The starting design is a 115-residue nanobody (VHH) modelled against ADP-ribosylation factor from Timema, whose sequence here may cover only one domain. All structures and binding effects below are computed, and none has been measured.

Target: MRVLCFPQAVVFVVDSSNQERLLEAHSELAKLMSEKELKDASLLILANKQDVPDCVTIEDLTKQFALHKLCCGRSWHIQACDAQSGTGLHDGLDWLSRQLVAAGVYDIT

Starting nanobody: QVQLQESGGGLVQPGGSLRLSCAASGSIASLHQMGWYRQPPGKQREWVATIEDDDTTHYADSVKGRFAISRDNAKNTVYLQMNDLKPEDTAVYYCNAFDKGDISWGQGTQVTVSS

Predicted complex (target, then binder):
Amino acid sequence: MRVLCFPQAVVFVVDSSNQERLLEAHSELAKLMSEKELKDASLLILANKQDVPDCVTIEDLTKQFALHKLCCGRSWHIQACDAQSGTGLHDGLDWLSRQLVAAGVYDIT
Amino acid sequence: QVQLQESGGGLVQPGGSLRLSCAASGSIASLHQMGWYRQPPGKQREWVATIEDDDTTHYADSVKGRFAISRDNAKNTVYLQMNDLKPEDTAVYYCNAFDKGDISWGQGTQVTVSS
């Protein structure tokens, strides 16, 4: 599990192939979402290792973590990726960039 | 701090049913969700079912239609009704509770489905 935090953005990386690591990640994500300084931050969840057979799917992660309730009130997205090949990273970061533009953080002209 | 106690495990034949219980006690601030996980022999622990504080339920595909999670808020107890049990359902079943970002686990209860 890896986390990158800025006042306006959180990037939260999980290992989708390891249920024990996912349980730890769930606890850490809940703590981050309760941080007062991050209440307005956009949240990008990168579900790494989605290419591994028997990984926990995006749908199941959303359900197990109750993400719709946990992340209620903020802009959030969960993105399948493979960090080794880079697959999915551009799409995830592109989504995050669009949220930051919409919030007035960047001007992409 | 929340303390969890599972019960109801046992030996059952294929096609049979069991009902697991998980009672929460201790310092309970606000339970956002409770759930069931299982660890089959030689495998990592896997998610089975979740129930949220508004009674919304979710299930892993492998148990959908056969298992039902429910909650008695007055007793702070969650149940797992397991029907049409199969040998692949053999595992130690653990409940968990999510309280203000803290996750608590029970000790586990053994379910064995044997022909």
């Amino acid at each position: 599990m890896r986390v990158l935090c800025f006042p306006q953005a959180v990037v939260f990386v999980v290992d989708s192939s390891n249920q024990e690591r996912l349980l730890e990640a769930h606890s850490e994500l809940a703590k981050l979402m309760s941080e007062k300084e991050l209440k307005d931050a956009s949240l990008l969840i990168l579900a790494n290792k989605q290419d591994v057979p028997d990984c926990v799917t995006i749908e199941d992660l959303t359900k197990q973590f109750a993400l719709h309730k946990l992340c209620c009130g903020r802009s959030w997205h969960i993105q399948a990726c493979d960090a080794q090949s880079g697959t999915g990273l551009h799409d995830g970061l592109d989504w995050l960039s669009r949220q930051l533009v919409a919030a007035g953080v960047y001007d992409i002209t | 701090q929340v303390q969890l106690q599972e019960s109801g495990g046992g030996l059952v034949q294929p096609g049979g049913s069991l009902r697991l219980s998980c009672a929460a006690s201790g310092s309970i601030a606000s339970l956002h969700q409770m759930g069931w996980y299982r660890q089959p022999p030689g495998k990592q622990r896997e998610w089975v079912a979740t129930i949220e504080d508004d009674d919304t339920t979710h299930y892993a595909d492998s148990v959908k239609g056969r298992f039902a999670i429910s909650r008695d808020n007055a007793k702070n107890t969650v149940y797992l009704q397991m029907n049409d049990l199969k040998p692949e359902d053999t595992a130690v079943y653990y409940c968990n509770a999510f309280d203000k970002g803290d996750i608590s686990w029970g000790q586990g209860t053994q379910v064995t489905v044997s022909s």

Residues are numbered sequentially along each chain, not by an antibody scheme. The nanobody meets a mostly helical surface with both its loops and its framework. In CDR3, F98, G101 and I103 lie along target H26, S27 and A30. In CDR2, E52, D53 and D54 form salt bridges with target K69, while Q33 in CDR1 hydrogen-bonds to the backbone of target Q64. From the framework, Y37 and W105 rest on target L23, W47 covers target D60, K63 and Q64, and R45 pairs with target E20.

## Round 1: E52W/D54Y

Two CDR2 acids become aromatics. Both form salt bridges with target K69, and E52 also touches target A66. The variant is predicted to bind much more weakly, so the starting design stays. The model cannot place it reliably on the target. Lost charge pairing and added bulk are both plausible causes, and neither mutation can be blamed alone.

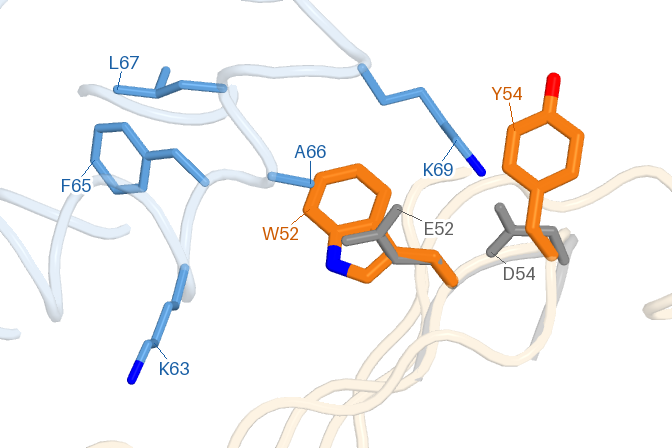
E52W/D54Y laid onto the earlier pose near target K63, A66 and K69, with old side chains gray, new ones orange and target residues blue. In every panel, a dashed line is a polar contact in that particular model; the text goes by what most predictions agree on, which may be fewer bonds.

## Round 2: F98Y

F98 in CDR3 rests against target H26 and A30, and tyrosine adds a hydroxyl to its ring. Predicted binding is essentially unchanged, and F98 stays. Y98 touches target A30 and L70, while framework Q44 loses its hydrogen bond to target S17. Either aromatic seems acceptable here.

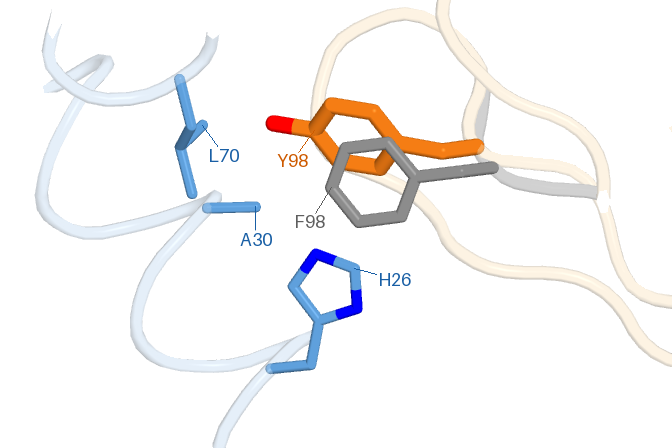
F98Y with target H26, A30 and L70.

## Round 3: Y59D/I103Y

Y59 in CDR2 only grazes target K63, while I103 in CDR3 lies against target H26 and S27. Together the mutations are predicted to improve binding greatly, and this becomes the best design so far.

D59 remains marginal, but Y103 packs against target L23 and H26 and hydrogen-bonds to H26. Several contacts elsewhere drop out, including the salt bridge from D54 to target K69. Tyrosine's combination of a broad ring and a polar tip is the likelier source of the gain, though the pair is not tested separately.

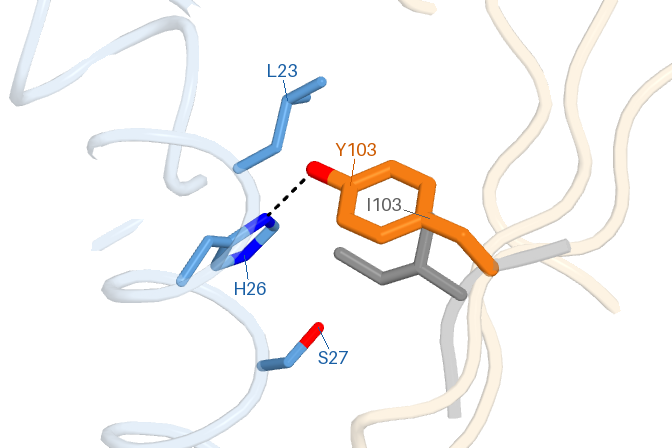
I103Y with target L23, H26 and S27.

## Round 4: F98L

F98, which now spans target H26, S27 and A30, is replaced by leucine. The change is computed to be unfavorable and is dropped. L98 reaches only target H26, suggesting that a smaller, branched hydrophobe cannot cover this stretch of helix as a ring does.

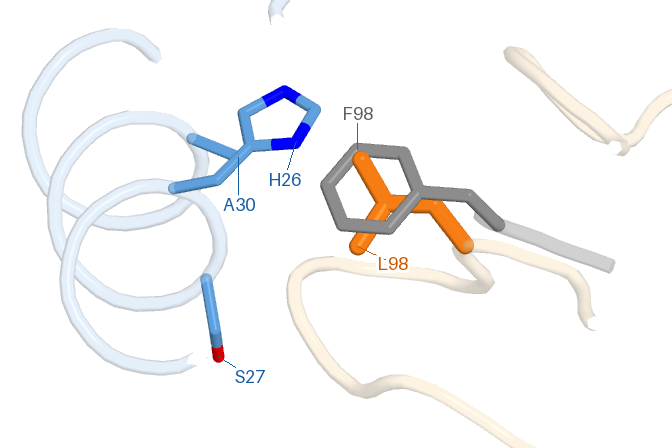
F98L with target H26, S27 and A30.

## Round 5: F98K/Y103L

Both CDR3 rings are replaced: F98 over target H26, S27 and A30, and Y103 at target L23 and H26. This is predicted to impair binding severely, and both rings stay. No dependable binding pose emerges. Losing so much aromatic surface while putting a charge on a packing site probably costs too much, though the separate effects are unknown here.

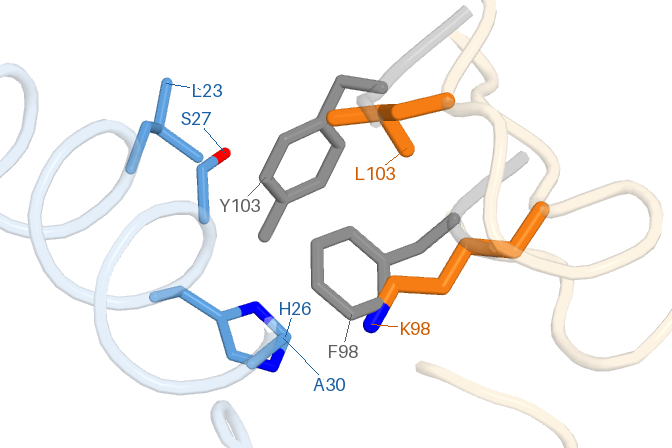
F98K/Y103L laid onto the earlier pose near target L23, H26, S27 and A30.

## Round 6: D53T

D53 in CDR2 gives up the charge behind its salt bridge to target K69. The prediction hardly moves, so D53 is retained. T53 hydrogen-bonds to the same lysine, and a neutral polar partner appears sufficient.

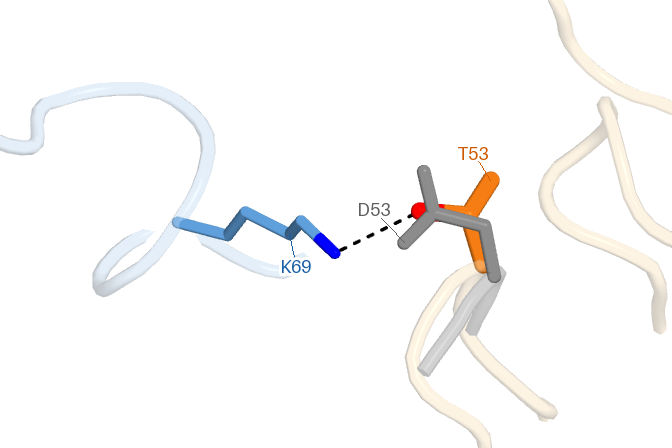
D53T with target K69.

## Round 7: F98P

Proline replaces the F98 ring that covers target H26, S27 and A30. The variant is predicted to bind far more weakly and is set aside. P98 touches target L23 and H26, and despite some new contacts nearby, hydrogen bonds disappear from Y37 to target Q64, G101 to target S27 and Y103 to target H26. Proline's constrained backbone may reshape CDR3, adding to the cost of the missing aromatic.

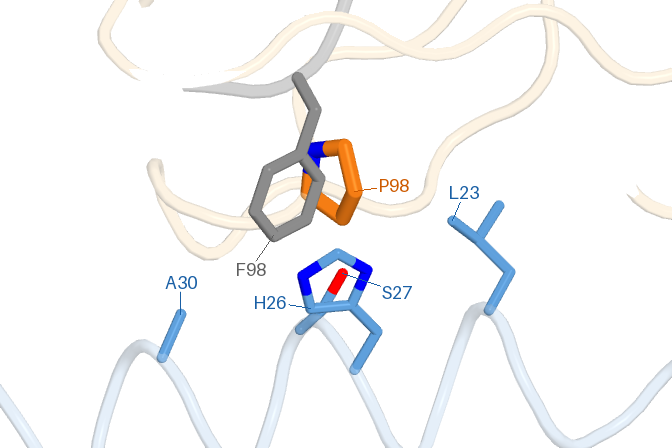
F98P with target L23, H26, S27 and A30.

## Round 8: D54E

D54 in CDR2, by now only brushing target K69, is lengthened by one carbon. The computed effect is neutral, and D54 remains. E54 makes no lasting contact with the target, so the extra reach seems to offer nothing.

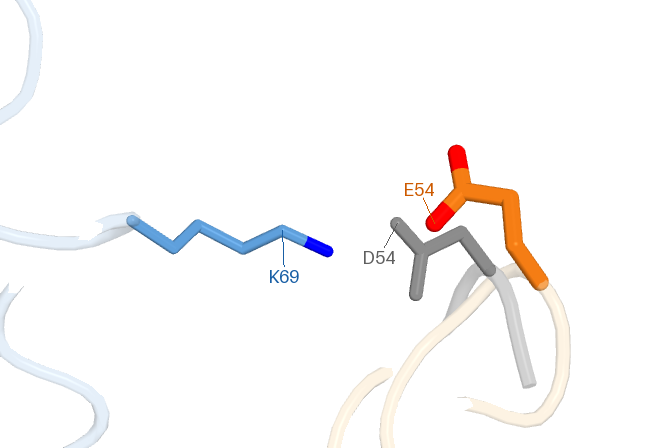
D54E with target K69.

## Round 9: G101F

G101 in CDR3 has no side chain and hydrogen-bonds to target S27 through its backbone. Phenylalanine here is predicted to improve binding, giving a new best design so far.

F101 keeps the backbone bond and lays its ring against target A30, K31 and S34, probably burying helix surface that glycine leaves open. The hydrogen bond from Q33 to target Q64 and the salt bridge from D54 to target K69 also return.

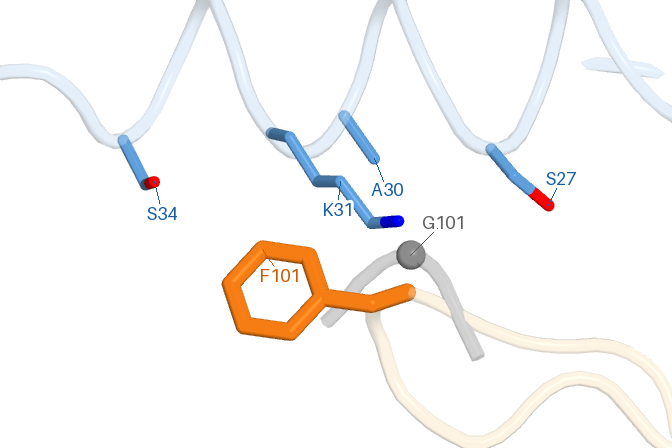
G101F with target S27, A30, K31 and S34.

## Round 10: F101K

Lysine takes the place of F101 and its ring against target A30, K31 and S34. The variant is predicted to bind more weakly, so F101 stays. K101 retains the backbone bond to target S27 but none of the packing. Length alone seems insufficient, and a positive charge near target K31 may also be unwelcome.

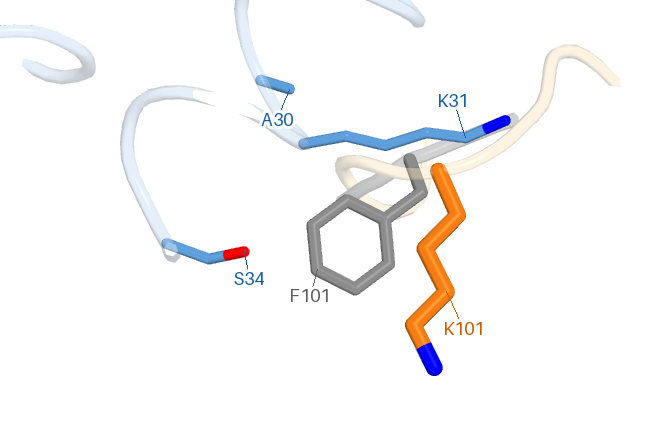
F101K with target A30, K31 and S34.

## Round 11: Y103L

This time Y103, which packs on target L23 and H26 and hydrogen-bonds to H26, is changed by itself. Leucine is computed to be strongly unfavorable and is not kept. L103 touches only target S27. F101 loses its backbone bond to that serine, and E52 and D54 lose their salt bridges to target K69. Such distant losses suggest that the tyrosine helps seat the whole nanobody.

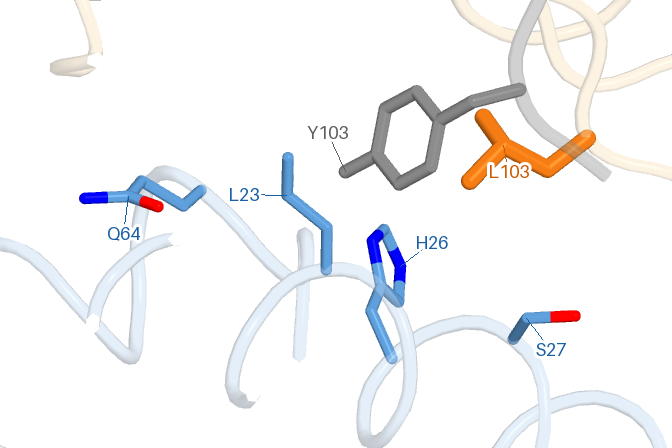
Y103L with target L23, H26, S27 and Q64.

## Round 12: Q33L

Q33 in CDR1, hydrogen-bonded to the backbone of target Q64, becomes a hydrophobe of similar size. The result is predicted to bind more tightly and takes over as the best design so far.

L33 packs against target F65, and T50 now supplies a hydrogen bond to the Q64 backbone. Y37 gains packing on target Q64, and E52 on target A66. Leucine probably suits the nonpolar F65 ring better, while a neighbor takes on the polar role.

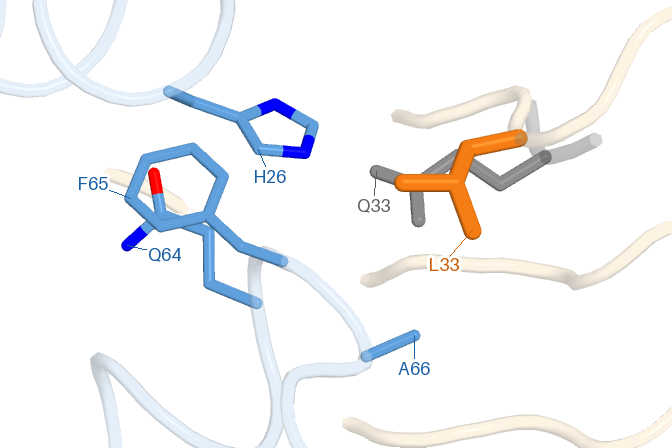
Q33L with target H26, Q64, F65 and A66.

## Round 13: T50D

T50 in CDR2, the new partner of the target Q64 backbone, becomes aspartate. This is predicted to impair binding, and T50 is kept. D50 only skims target K63 and Q64, while L33 loses target F65 and Y37 loses target Q64. Unlike threonine, a charged aspartate cannot donate a side-chain hydrogen bond and is costly to bury, which may unsettle the patch.

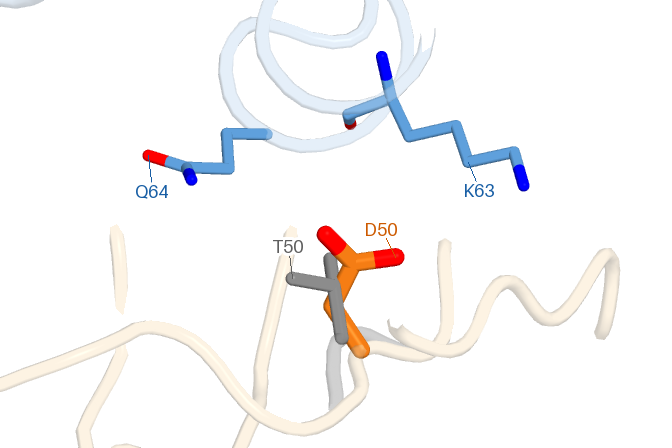
T50D with target K63 and Q64.

## Round 14: Y103L

Leucine is tried again, now with L33 present and Y103 still packed on target L23 and H26 and hydrogen-bonded to H26. The mutation is computed to be unfavorable, though less so than before, and Y103 stays. L103 makes only glancing contact with target L23 and S27, Y37 stops packing on target Q64, and F98 leaves target A30. Again the tyrosine appears to support contacts beyond its own.

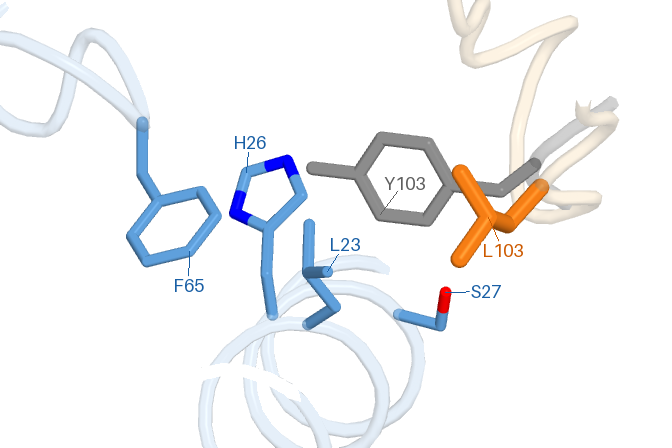
Y103L with target L23, H26, S27 and F65.

## Round 15: E52T

E52 in CDR2 touches target A66 and pairs with target K69. Swapping it for threonine makes little difference to predicted binding, and E52 remains. T52 scarcely reaches either residue, so this salt bridge seems dispensable, perhaps because D53 and D54 still serve the lysine.

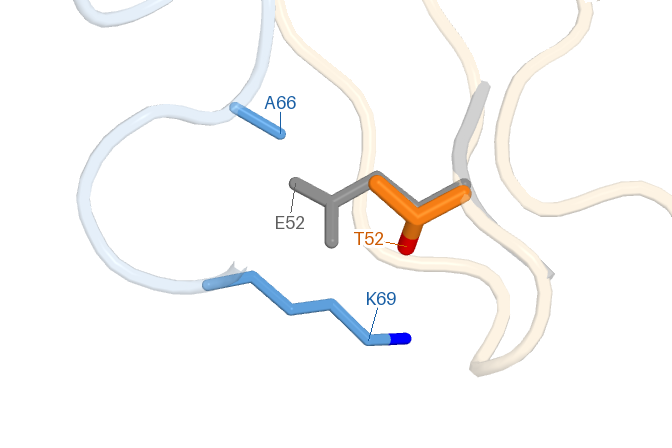
E52T with target A66 and K69.

## Round 16: D53E

D53, salt-bridged to target K69, is exchanged for the longer acid. Binding is predicted to stay about level, and the mutation is not adopted. E53 has no stable target contact, and Y103 loses its packing on target H26. The contacts do not explain why these losses cost so little.

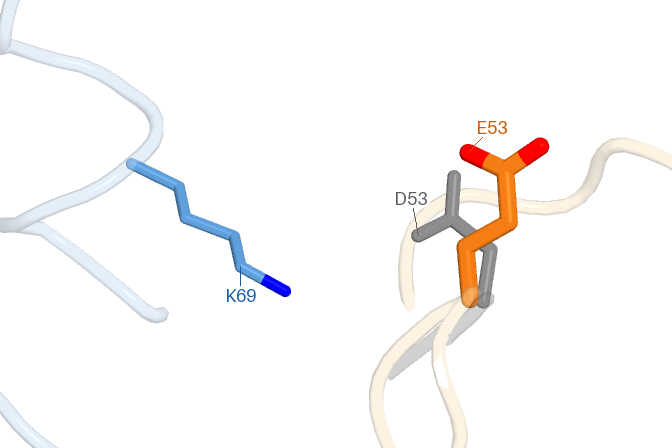
D53E with target K69.

## Round 17: L33H/F98V

L33 sits against target F65, and F98 against target H26, S27 and A30. Replacing both is predicted to impair binding sharply, so neither mutation is carried forward.

H33 touches target H26 and hydrogen-bonds to the target Q64 backbone, while V98 contacts target L23, H26 and S27. New contacts appear elsewhere, but Y37 and T50 lose their hold on target Q64. Giving up the packing on F65 and A30 may outweigh the additions, though neither mutation is isolated.

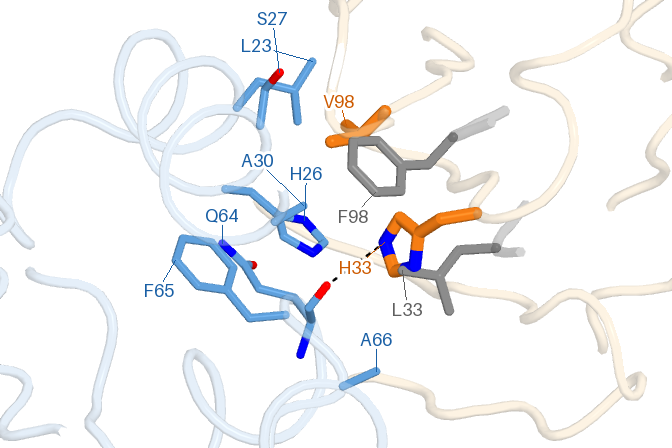
L33H/F98V with target L23, H26, S27, A30, Q64, F65 and A66.

## Round 18: N96G/F98P

Both positions are in CDR3, where N96 just brushes target L23 and F98 covers target H26, S27 and A30. The variant is predicted to bind more weakly and is discarded. G96 makes no persistent contact, P98 touches only target H26, and F101 loses its backbone bond to target S27 and its packing on target A30 and K31. This fits the loop disturbance inferred in round 7, although glycine's part is unknown.

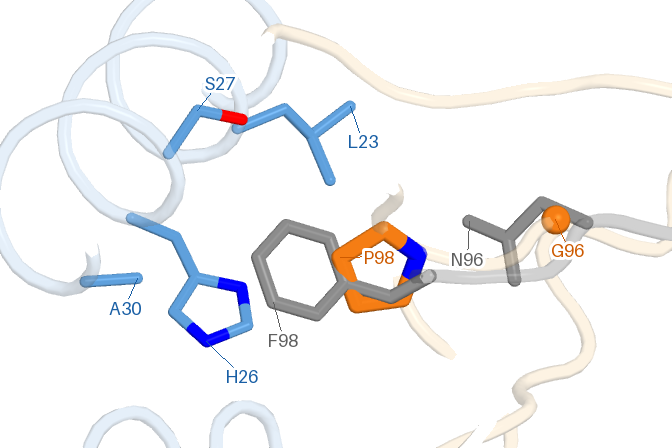
N96G/F98P with target L23, H26, S27 and A30.

## Round 19: T50Y/Y103V

T50 hydrogen-bonds to the target Q64 backbone, and Y103 engages target L23 and H26. Changing them together is computed to be highly unfavorable, and both residues stay. The model finds no convincing pose. Tyrosine may crowd position 50 while valine underfills 103, but the two effects cannot be separated.

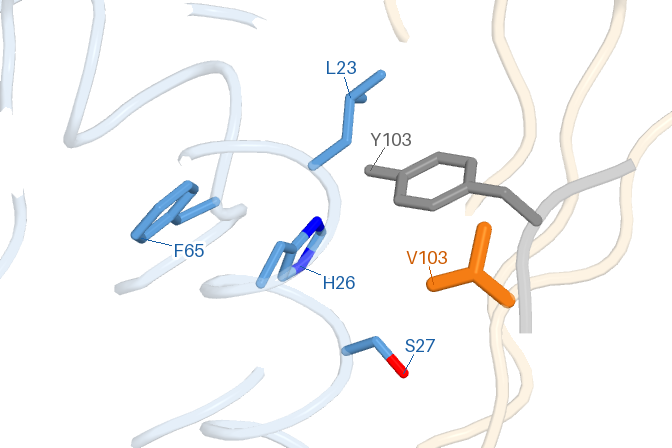
Y103V with target L23, H26, S27 and F65.

## The final design and what the target favors

The best design overall comes from round 12 and carries Q33L/Y59D/G101F/I103Y. It is predicted to bind far more tightly than the start, with a confidently modelled interface.

Final nanobody: QVQLQESGGGLVQPGGSLRLSCAASGSIASLHLMGWYRQPPGKQREWVATIEDDDTTHDADSVKGRFAISRDNAKNTVYLQMNDLKPEDTAVYYCNAFDKFDYSWGQGTQVTVSS

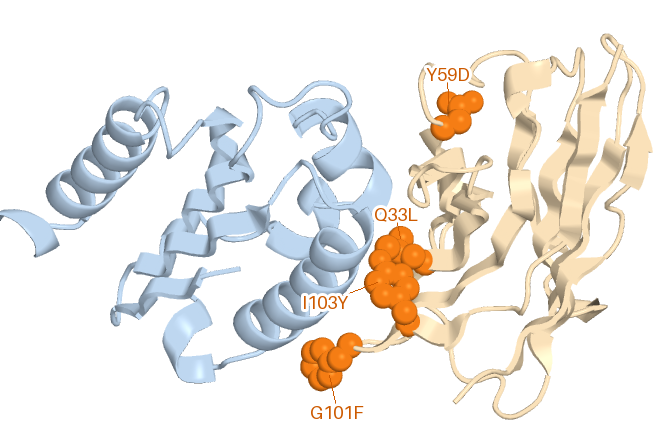
The final complex, with the target pale blue, the nanobody pale orange and side chains that differ from the start as orange spheres.

The predictions favor aromatic CDR3 side chains along the target helix from L23 to S34. Nanobody position 98 suits phenylalanine or tyrosine, 101 suits phenylalanine, and 103 suits tyrosine, which both packs and hydrogen-bonds at target H26. They argue against leucine at 98 or 103, proline at 98 and lysine at 101.

Around target Q64 and F65, they favor a hydrophobic leucine at nanobody position 33 and a small, neutral hydrogen-bond donor such as threonine at 50, where aspartate is best avoided. Framework Y37, Q44, R45, W47 and W105 also carry the interface, but are never varied, and the contribution of D59 is unresolved.

Target K69 looks less demanding. Nanobody positions 52 to 54 tolerate the single polar or acidic swaps tried, though the predictions warn against putting bulky aromatics at 52 and 54 together.